# Nanobody substitutions against an ankyrin repeat protein from Meloidogyne incognita

Target, the ankyrin repeat protein (possibly a single domain of it): MDIFMASSIGNYALVEEYILNNNELVNYKNKKGWTPIMYSAQSGNMDVCKLLLDNGANPELTNDVGKNANDLAVYWGHPPFN

Starting nanobody, numbered sequentially along the chain: QVQLVESGGGLVQAGGSLRLSCAASGFTFSIYALRWYRQAPGKEREWVAAIKFSSGRTYYADSVKGRFTISRDNAKNTVYLQMNSLKPEDTAVYYCNVIERLSPRSRRNYWGQGTQVTVSA

This is the structural model for those sequences.
């Protein structure tokens, strides 16, 4: 389990614990250029999105296909959050 | 009424020590964690250390491990950052951040005004 999967499944407590342990994780990009907030936005876990934003997540970062967190939220039928 | 009272900043020579304090009061709900951040001129604010209130567990950025210690007074919402072996690169405004736990999935963040730490060569 990593912060990307925890964000994708909406495990608020686990995402919060990862951030507490290493705040730099909040904007880390994986091999596909995804950040944690991109996963929570795609899955519609808006409380996790807020958690990440409150801890310094940048929702304007883009993955390897040029999509940011708001793009992913809207594409998957969730409200935009910025 | 929420209050964050920071203190302990100042000017110190490299190799010296300072102790920062953050006294937190007036919260309606329990505190989840208290964190220290710092921001040097022209740089982004960066996380330094954290303490989780329920467990007392502490966390540190790699750049300060072994030199800084975060601790809490058991009877109070006062948290300390003991900074030893200070280096010029530790020069920054240090901010206290308090995370109030509103519900299992909701938090509120509060920020202090900051305290200047200056480390001369």
């Amino acid at each position: 389990m990593d912060i990307f999967m925890a964000s994708s499944i909406g495990n608020y407590a686990l995402v919060e614990e990862y951030i507490l342990n290493n705040n730099e994780l909040v904007n880390y990009k994986n091999k596909k250029g995804w950040t944690p907030i991109m996963y929570s936005a795609q899955s519609g876990n808006m409380d996790v999105c807020k958690l990440l934003l409150d801890n310094g997540a940048n929702p304007e970062l883009t993955n390897d296909v040029g999509k940011n967190a708001n793009d992913l939220a809207v594409y998957w039928g969730h409200p935009p959050f910025n | 009424q929420v209050q964050l009272v920071e203190s302990g900043g100042g000017l110190v020579q490299a190799g010296g020590s300072l102790r920062l304090s953050c006294a937190a009061s007036g919260f309606t709900f329990s505190i989840y964690a208290l964190r220290w951040y710092r921001q040097a001129p022209g740089k982004e604010r960066e996380w330094v250390a954290a303490i989780k209130f329920s467990s007392g567990r502490t966390y540190y950025a790699d750049s300060v491990k072994g030199r800084f210690t975060i601790s809490r007074d058991n009877a109070k919402n006062t948290v300390y950052l003991q900074m030893n072996s200070l280096k010029p690169e530790d020069t920054a405004v240090y901010y206290c951040n308090v995370i109030e736990r509103l519900s299992p999935r909701s938090r509120r963040n509060y920020w202090g005004q900051g305290t200047q730490v200056t480390v001369s060569a």

All structures and outcomes here were computed rather than measured, and each effect comes from comparing predicted interfaces.

## Design 1: F29S

The predicted effect of F29S on binding was favorable. Position 29 lies in the nanobody's CDR1, and neither phenylalanine nor serine made lasting contact with the target, so the contacts do not explain the gain. Replacing a bulky ring with a small polar group may have changed how the loop settled. This design became the template for the next substitution.

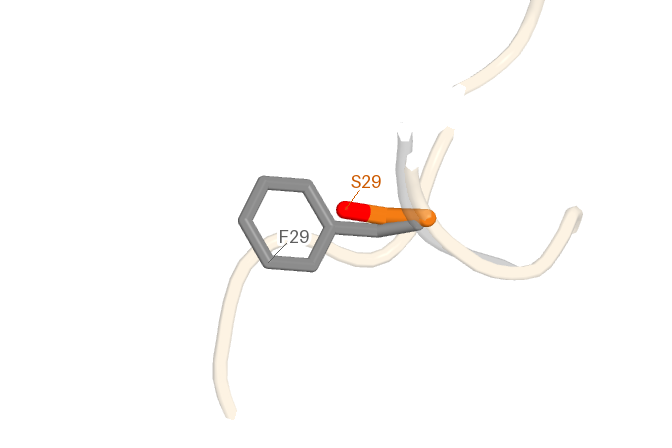
F29S, with no target residue near enough to draw; close-ups show the old side chain in gray, the new one in orange and target residues in blue. These views use one predicted model apiece and draw its polar contacts as dashes; the text counts only contacts that most of the models share.

## Design 2: Y59L

Y59L likely disfavored complex formation, and strongly. In the template, Y59 of CDR2 hydrogen-bonded to the target's E17 and rested against L20 and N21 on the same helix. With leucine, the nanobody could not be placed reliably. Leucine is nonpolar but has neither a flat ring nor a hydroxyl, and this partly polar patch probably called for one or both. Y59 was kept.

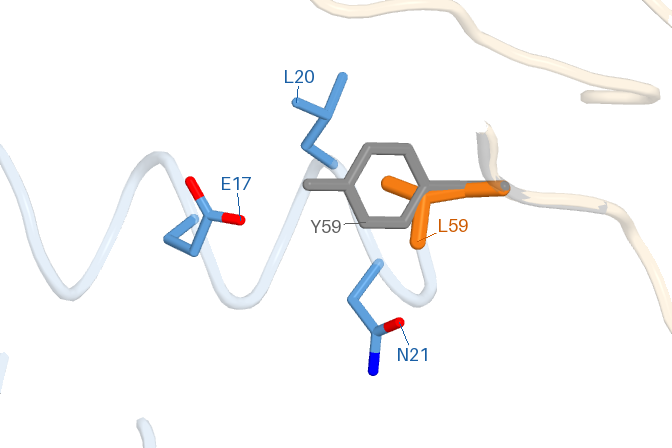
Y59L laid onto the template's pose, with target residues E17, L20 and N21.

## Design 3: R105V

Placed in the template, R105V shifted predicted binding sharply for the worse. R105, in CDR3, had formed a salt bridge with the target's D47, hydrogen-bonded to the backbone of G10 and lain against Y12. The valine variant had no dependable binding mode. A short, branched, uncharged side chain cannot supply arginine's reach or polar interactions, which plausibly accounts for the drop. The template was unchanged.

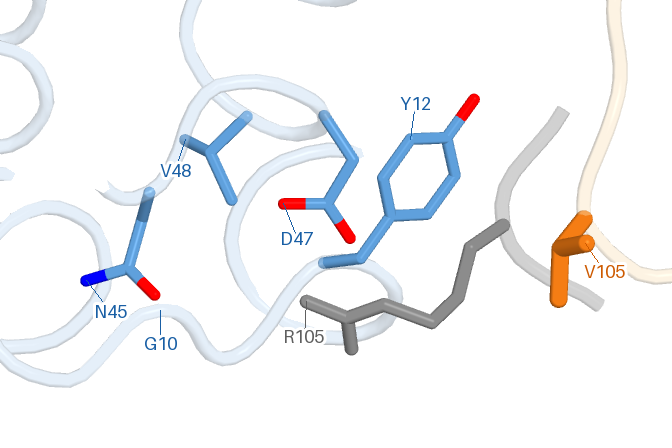
R105V, with target residues G10, Y12, N45, D47 and V48.

## Design 4: Y32K

With Y32K, the nanobody was predicted to grip the target far worse. Y32, in CDR1, had covered the target's E16 and L20, whereas the lysine variant's placement was uncertain. A positive charge might seem a natural partner for E16, but the tyrosine had also shielded the nonpolar L20, a job that a flexible, charged side chain probably did poorly. The substitution was dropped.

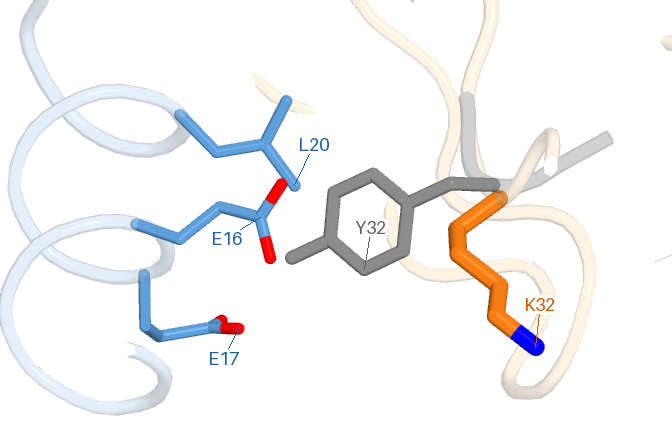
Y32K laid onto the template's pose, with target residues E16, E17 and L20.

## Design 5: Y32S

The short version for Y32S: likely worse binding, though the loss was smaller than with lysine. Where tyrosine had pressed against the target's E16 and L20, serine only grazed E16. Serine retains a hydroxyl but little bulk, which suggests that position 32 contributed by filling space against this helix. Tyrosine stayed in the template.

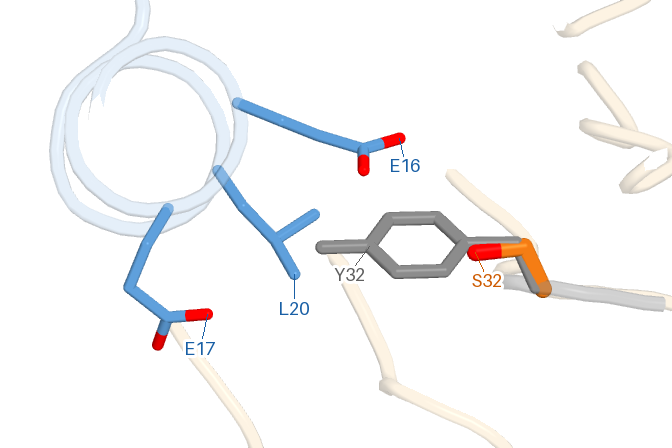
Y32S, with target residues E16, E17 and L20.

## Design 6: R105G

The computed effect of R105G on binding was severely detrimental. Glycine removed the side chain that had reached the target's G10, Y12 and D47, and no trustworthy arrangement of the complex emerged. It may also have made CDR3 floppier. Since valine had fared badly too, the missing arginine interactions were the simpler explanation, and R105 was retained.

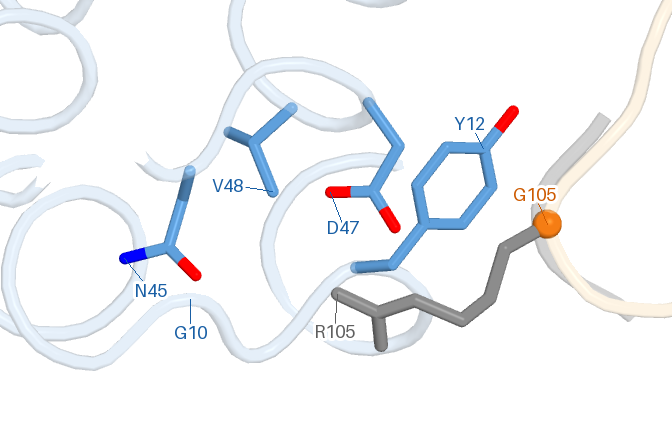
R105G laid onto the template's pose, with target residues G10, Y12, N45, D47 and V48.

## Design 7: R35G

R35G likely worked heavily against complex formation. R35, at the end of CDR1, had hydrogen-bonded to the target's N55, and with glycine the nanobody's position became unclear. Arginine can donate hydrogen bonds to an asparagine's carbonyl from well away from its own backbone. Glycine would forfeit that link and could leave a gap in the interface. R35 stayed.

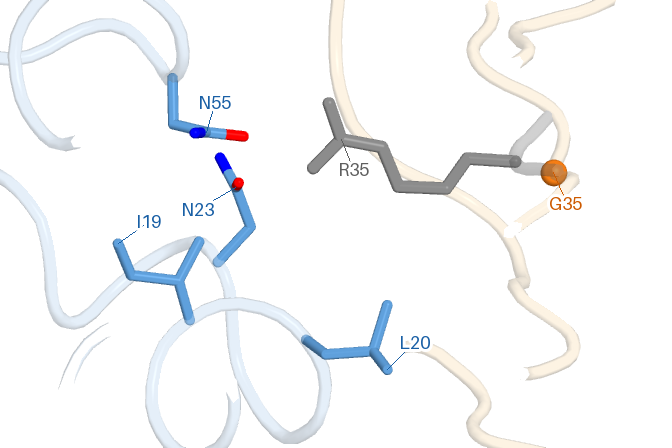
R35G laid onto the template's pose, with target residues I19, L20, N23 and N55.

## Design 8: Y32L+R107T+N109I

Y32L+R107T+N109I, when placed in the template, favorably shifted predicted binding. In CDR1, L32 preserved the tyrosine's packing against the target's E16 and L20. In CDR3, R107 had leaned on Y12 and E16 and formed a salt bridge with E16, while T107 only brushed Y12, E16, K50 and D54. Nearby, I109 sat against the target's D54, which N109 had scarcely reached.

Contacts also changed elsewhere. The nanobody's W47 gained packing against the target's E24, and its K52 and Y59 gained hydrogen bonds to N21. Meanwhile, K52 lost its salt bridge with E17, Y59 its packing against L20, and R105 its hydrogen bond to the G10 backbone.

Better shape matching may have outweighed the lost interactions, but no single substitution could be credited because they arrived together. All three were carried forward with F29S as the new template.

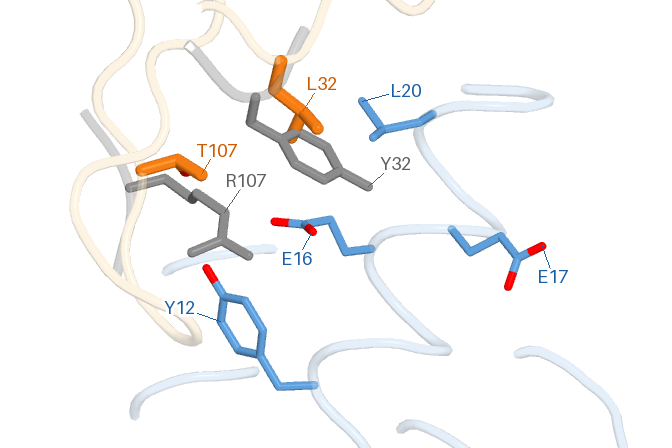
R107T and Y32L, with target residues Y12, E16, E17 and L20.

## Design 9: P104D

With P104D, the nanobody's modelled grip on the target was much weaker. P104, in CDR3, had only skimmed the target's Y12, yet the aspartate variant could not be positioned with confidence. So light a contact does not explain the loss. One possibility is that a negative charge interfered with the neighboring R105 or its approach to the target's acidic D47. Proline was kept.

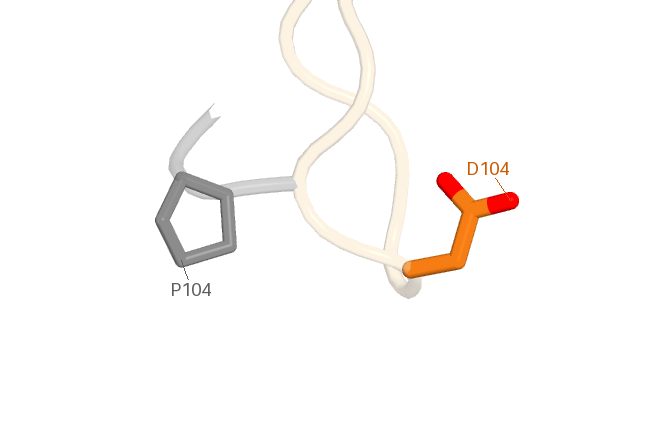
P104D laid onto the template's pose, with no target residue near enough to draw.

## Design 10: R35S

The short version for R35S: likely much worse binding. The template's R35 still hydrogen-bonded to the target's N55, and the serine variant yielded no reliable complex. Serine can form hydrogen bonds, but it was probably too short to reach this partner. Together with the glycine result, this suggested that a small residue could not stand in for R35, which was retained.

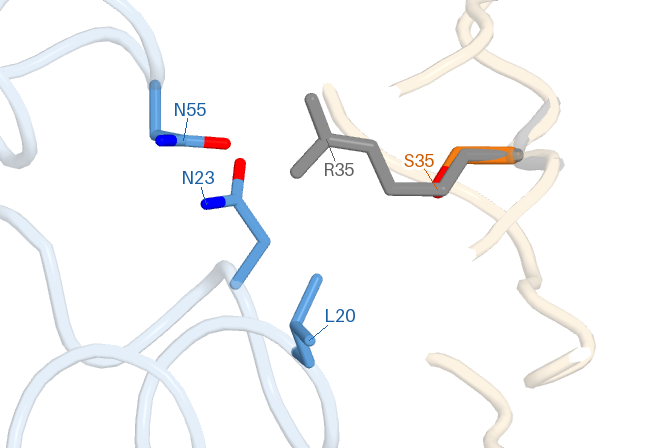
R35S laid onto the template's pose, with target residues L20, N23 and N55.

## Design 11: R105Y+T107I+I109H

The predicted effect of R105Y+T107I+I109H on binding was highly detrimental. In the template's CDR3, R105 lay along the target's Y12, hydrogen-bonded to it through the backbone and formed a salt bridge with D47. T107 made only glancing contacts, and I109 rested on the target's D54. After the substitutions, the binding mode was unresolved.

Tyrosine cannot replace the charge pairing with D47, which would fit the earlier results at position 105, but the other two substitutions may also have contributed. None was adopted.

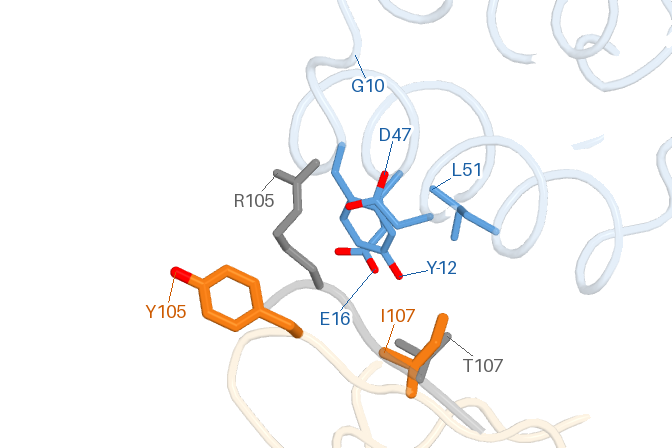
R105Y and T107I laid onto the template's pose, with target residues G10, Y12, E16, D47 and L51.

## Design 12: L32Y+R101Y+I109N

L32Y+R101Y+I109N likely disfavored complex formation by a wide margin. It restored the starting residues at positions 32 and 109, where the template met the target's E16, L20 and D54. It also removed R101 of CDR3, which formed a salt bridge with E16. The variant had no convincing placement.

Y32 and N109 had been tolerated earlier, so suspicion fell on R101Y, especially with R107 no longer there to pair with E16. The combination could not establish that, and the template stayed as it was.

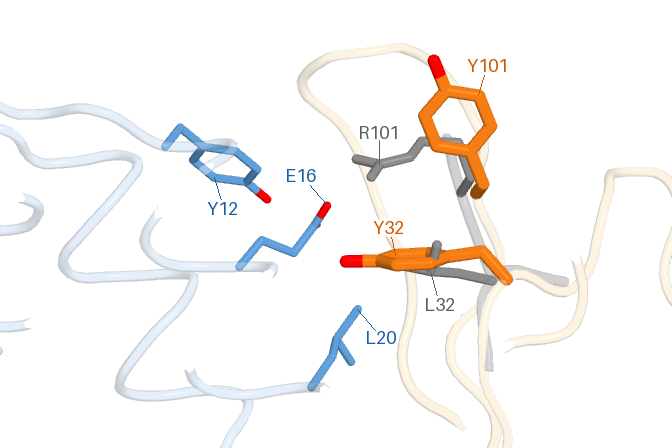
L32Y and R101Y laid onto the template's pose, with target residues Y12, E16 and L20.

## Design 13: A50I

Introduced into the template, A50I moved computed binding far in the unfavorable direction. A50, in CDR2, had made only faint contact with the target's L20. Isoleucine did pack against L20, but the nanobody shifted. Its W47 lost contact with the target's E24, K52 came away from L20, and Y59 lost its hydrogen bond to N21.

The larger side chain seems to have acted as a wedge, gaining a local hydrophobic contact at the expense of the surrounding fit. Alanine was kept.

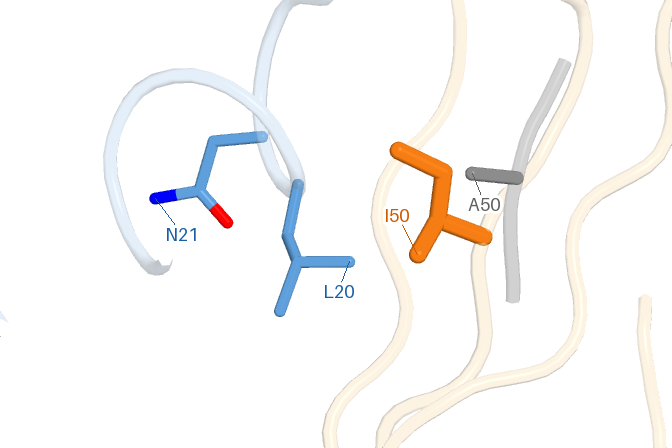
A50I, with target residues L20 and N21.

## Design 14: R105M

With R105M, the nanobody was expected to hold the target far less well. Arginine had engaged the target's Y12 and D47, while the methionine variant gave no well-defined complex. Methionine is long and flexible enough to imitate arginine's nonpolar stem, but it lacks the charged, hydrogen-bonding tip. Alongside valine and glycine, it pointed to that tip and its salt bridge with D47 as the likely requirement. R105 remained.

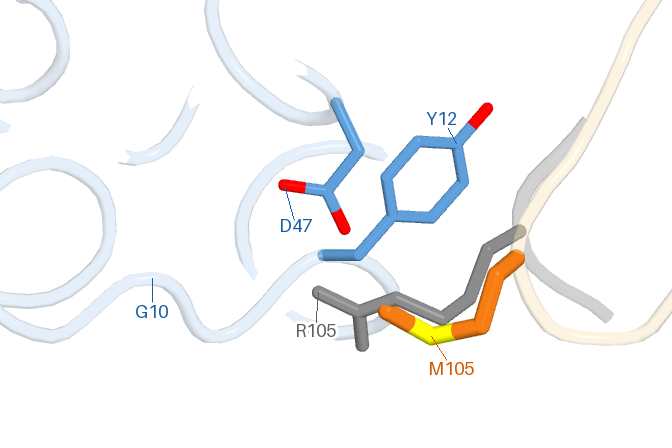
R105M, with target residues G10, Y12 and D47.

## Design 15: S106I

The short version for S106I: likely worse binding. Serine and isoleucine at this CDR3 position both made only marginal contact with the target's Y12, so the contacts do not account for the decline. The added nonpolar bulk found no new packing, and a branched side chain may have suited the loop less well. Serine was retained.

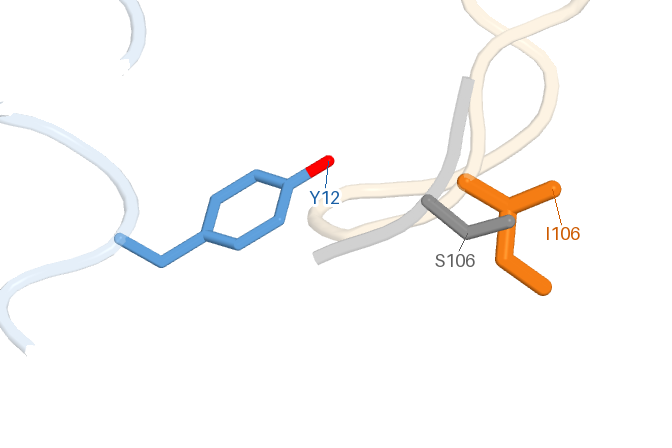
S106I, with target residue Y12.

## Design 16: R35K

The modelled effect of R35K on binding was strongly detrimental. Lysine preserved the positive charge of the arginine that had bonded to the target's N55, yet the nanobody's placement again became unreliable. Charge alone therefore seemed insufficient. Arginine reaches slightly farther and spreads its hydrogen-bond donors across a flat group, features that glycine, serine and lysine all lack. The template kept R35.

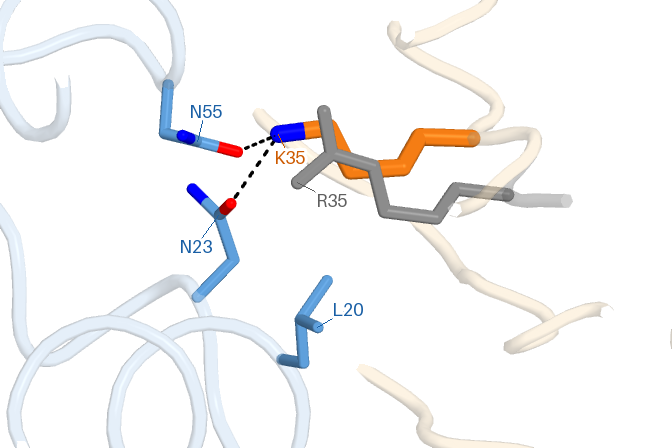
R35K, with target residues L20, N23 and N55.

## Design 17: P104M

P104M likely left complex formation about as it was. Methionine, like proline, only brushed the target's Y12. Proline's rigid ring was thus apparently dispensable here, so the earlier loss with P104D more probably reflected something about aspartate, such as its charge. With no clear gain, the template kept P104.

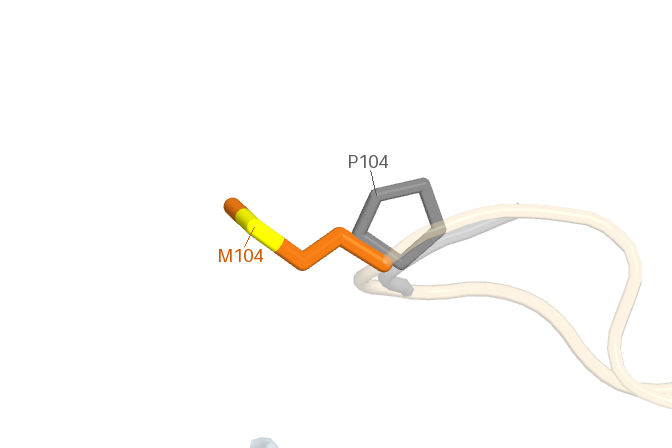
P104M, with no target residue near enough to draw.

## Design 18: R101H

R101H, when placed in the template, shifted predicted binding steeply downward. R101 had formed a salt bridge with the target's E16, and the histidine variant could not be placed with any certainty. Histidine is shorter and mostly uncharged at neutral pH, making it a poor replacement in an ion pair. This single substitution supported the suspicion about R101Y in design 12, and R101 was kept.

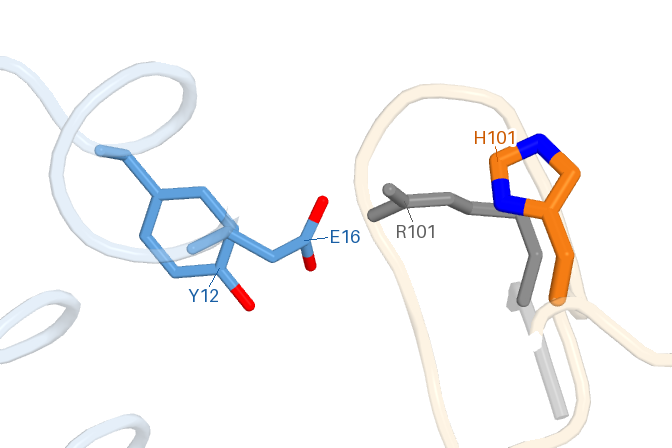
R101H laid onto the template's pose, with target residues Y12 and E16.

## The final design

The best design overall was design 8, which differed from the start by F29S+Y32L+R107T+N109I. It was predicted to bind far better than the starting nanobody, although confidence in its modelled interface was only moderate.

Final sequence: QVQLVESGGGLVQAGGSLRLSCAASGFTSSILALRWYRQAPGKEREWVAAIKFSSGRTYYADSVKGRFTISRDNAKNTVYLQMNSLKPEDTAVYYCNVIERLSPRSTRIYWGQGTQVTVSA

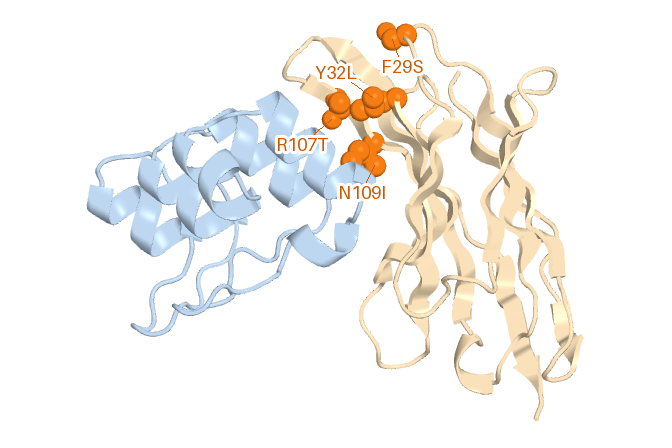
The whole final complex, with the target in pale blue, the nanobody in pale orange and the side chains that differ from the start as orange spheres.

## What this target wants from a binder

The predictions favored arginine at three nanobody positions: R35 to hydrogen-bond with the target's N55, R101 to pair with E16, and R105 to pair with D47 while lying against Y12. Every replacement tried at these positions came with a large predicted loss, even lysine at 35.

Around the target's E16, L20 and N21, the predictions favored a close fit. That meant a substantial uncharged side chain such as leucine or tyrosine at nanobody position 32, a small one at 50, and tyrosine at 59, which joined K52 in hydrogen-bonding to N21. Serine was preferred to phenylalanine at 29, while T107 and I109, the latter against the target's D54, were supported only in combination with L32.

The nanobody's framework contributed too, with Y37 hydrogen-bonding to the target's N23 and W47 resting against N22, N23 and E24. Its D62 sat near the like-charged E24, a possible repulsion that went untested.

Beyond replacing those arginines, the predictions argued against lysine or serine at 32, leucine at 59, isoleucine at 50 or 106, and aspartate at 104.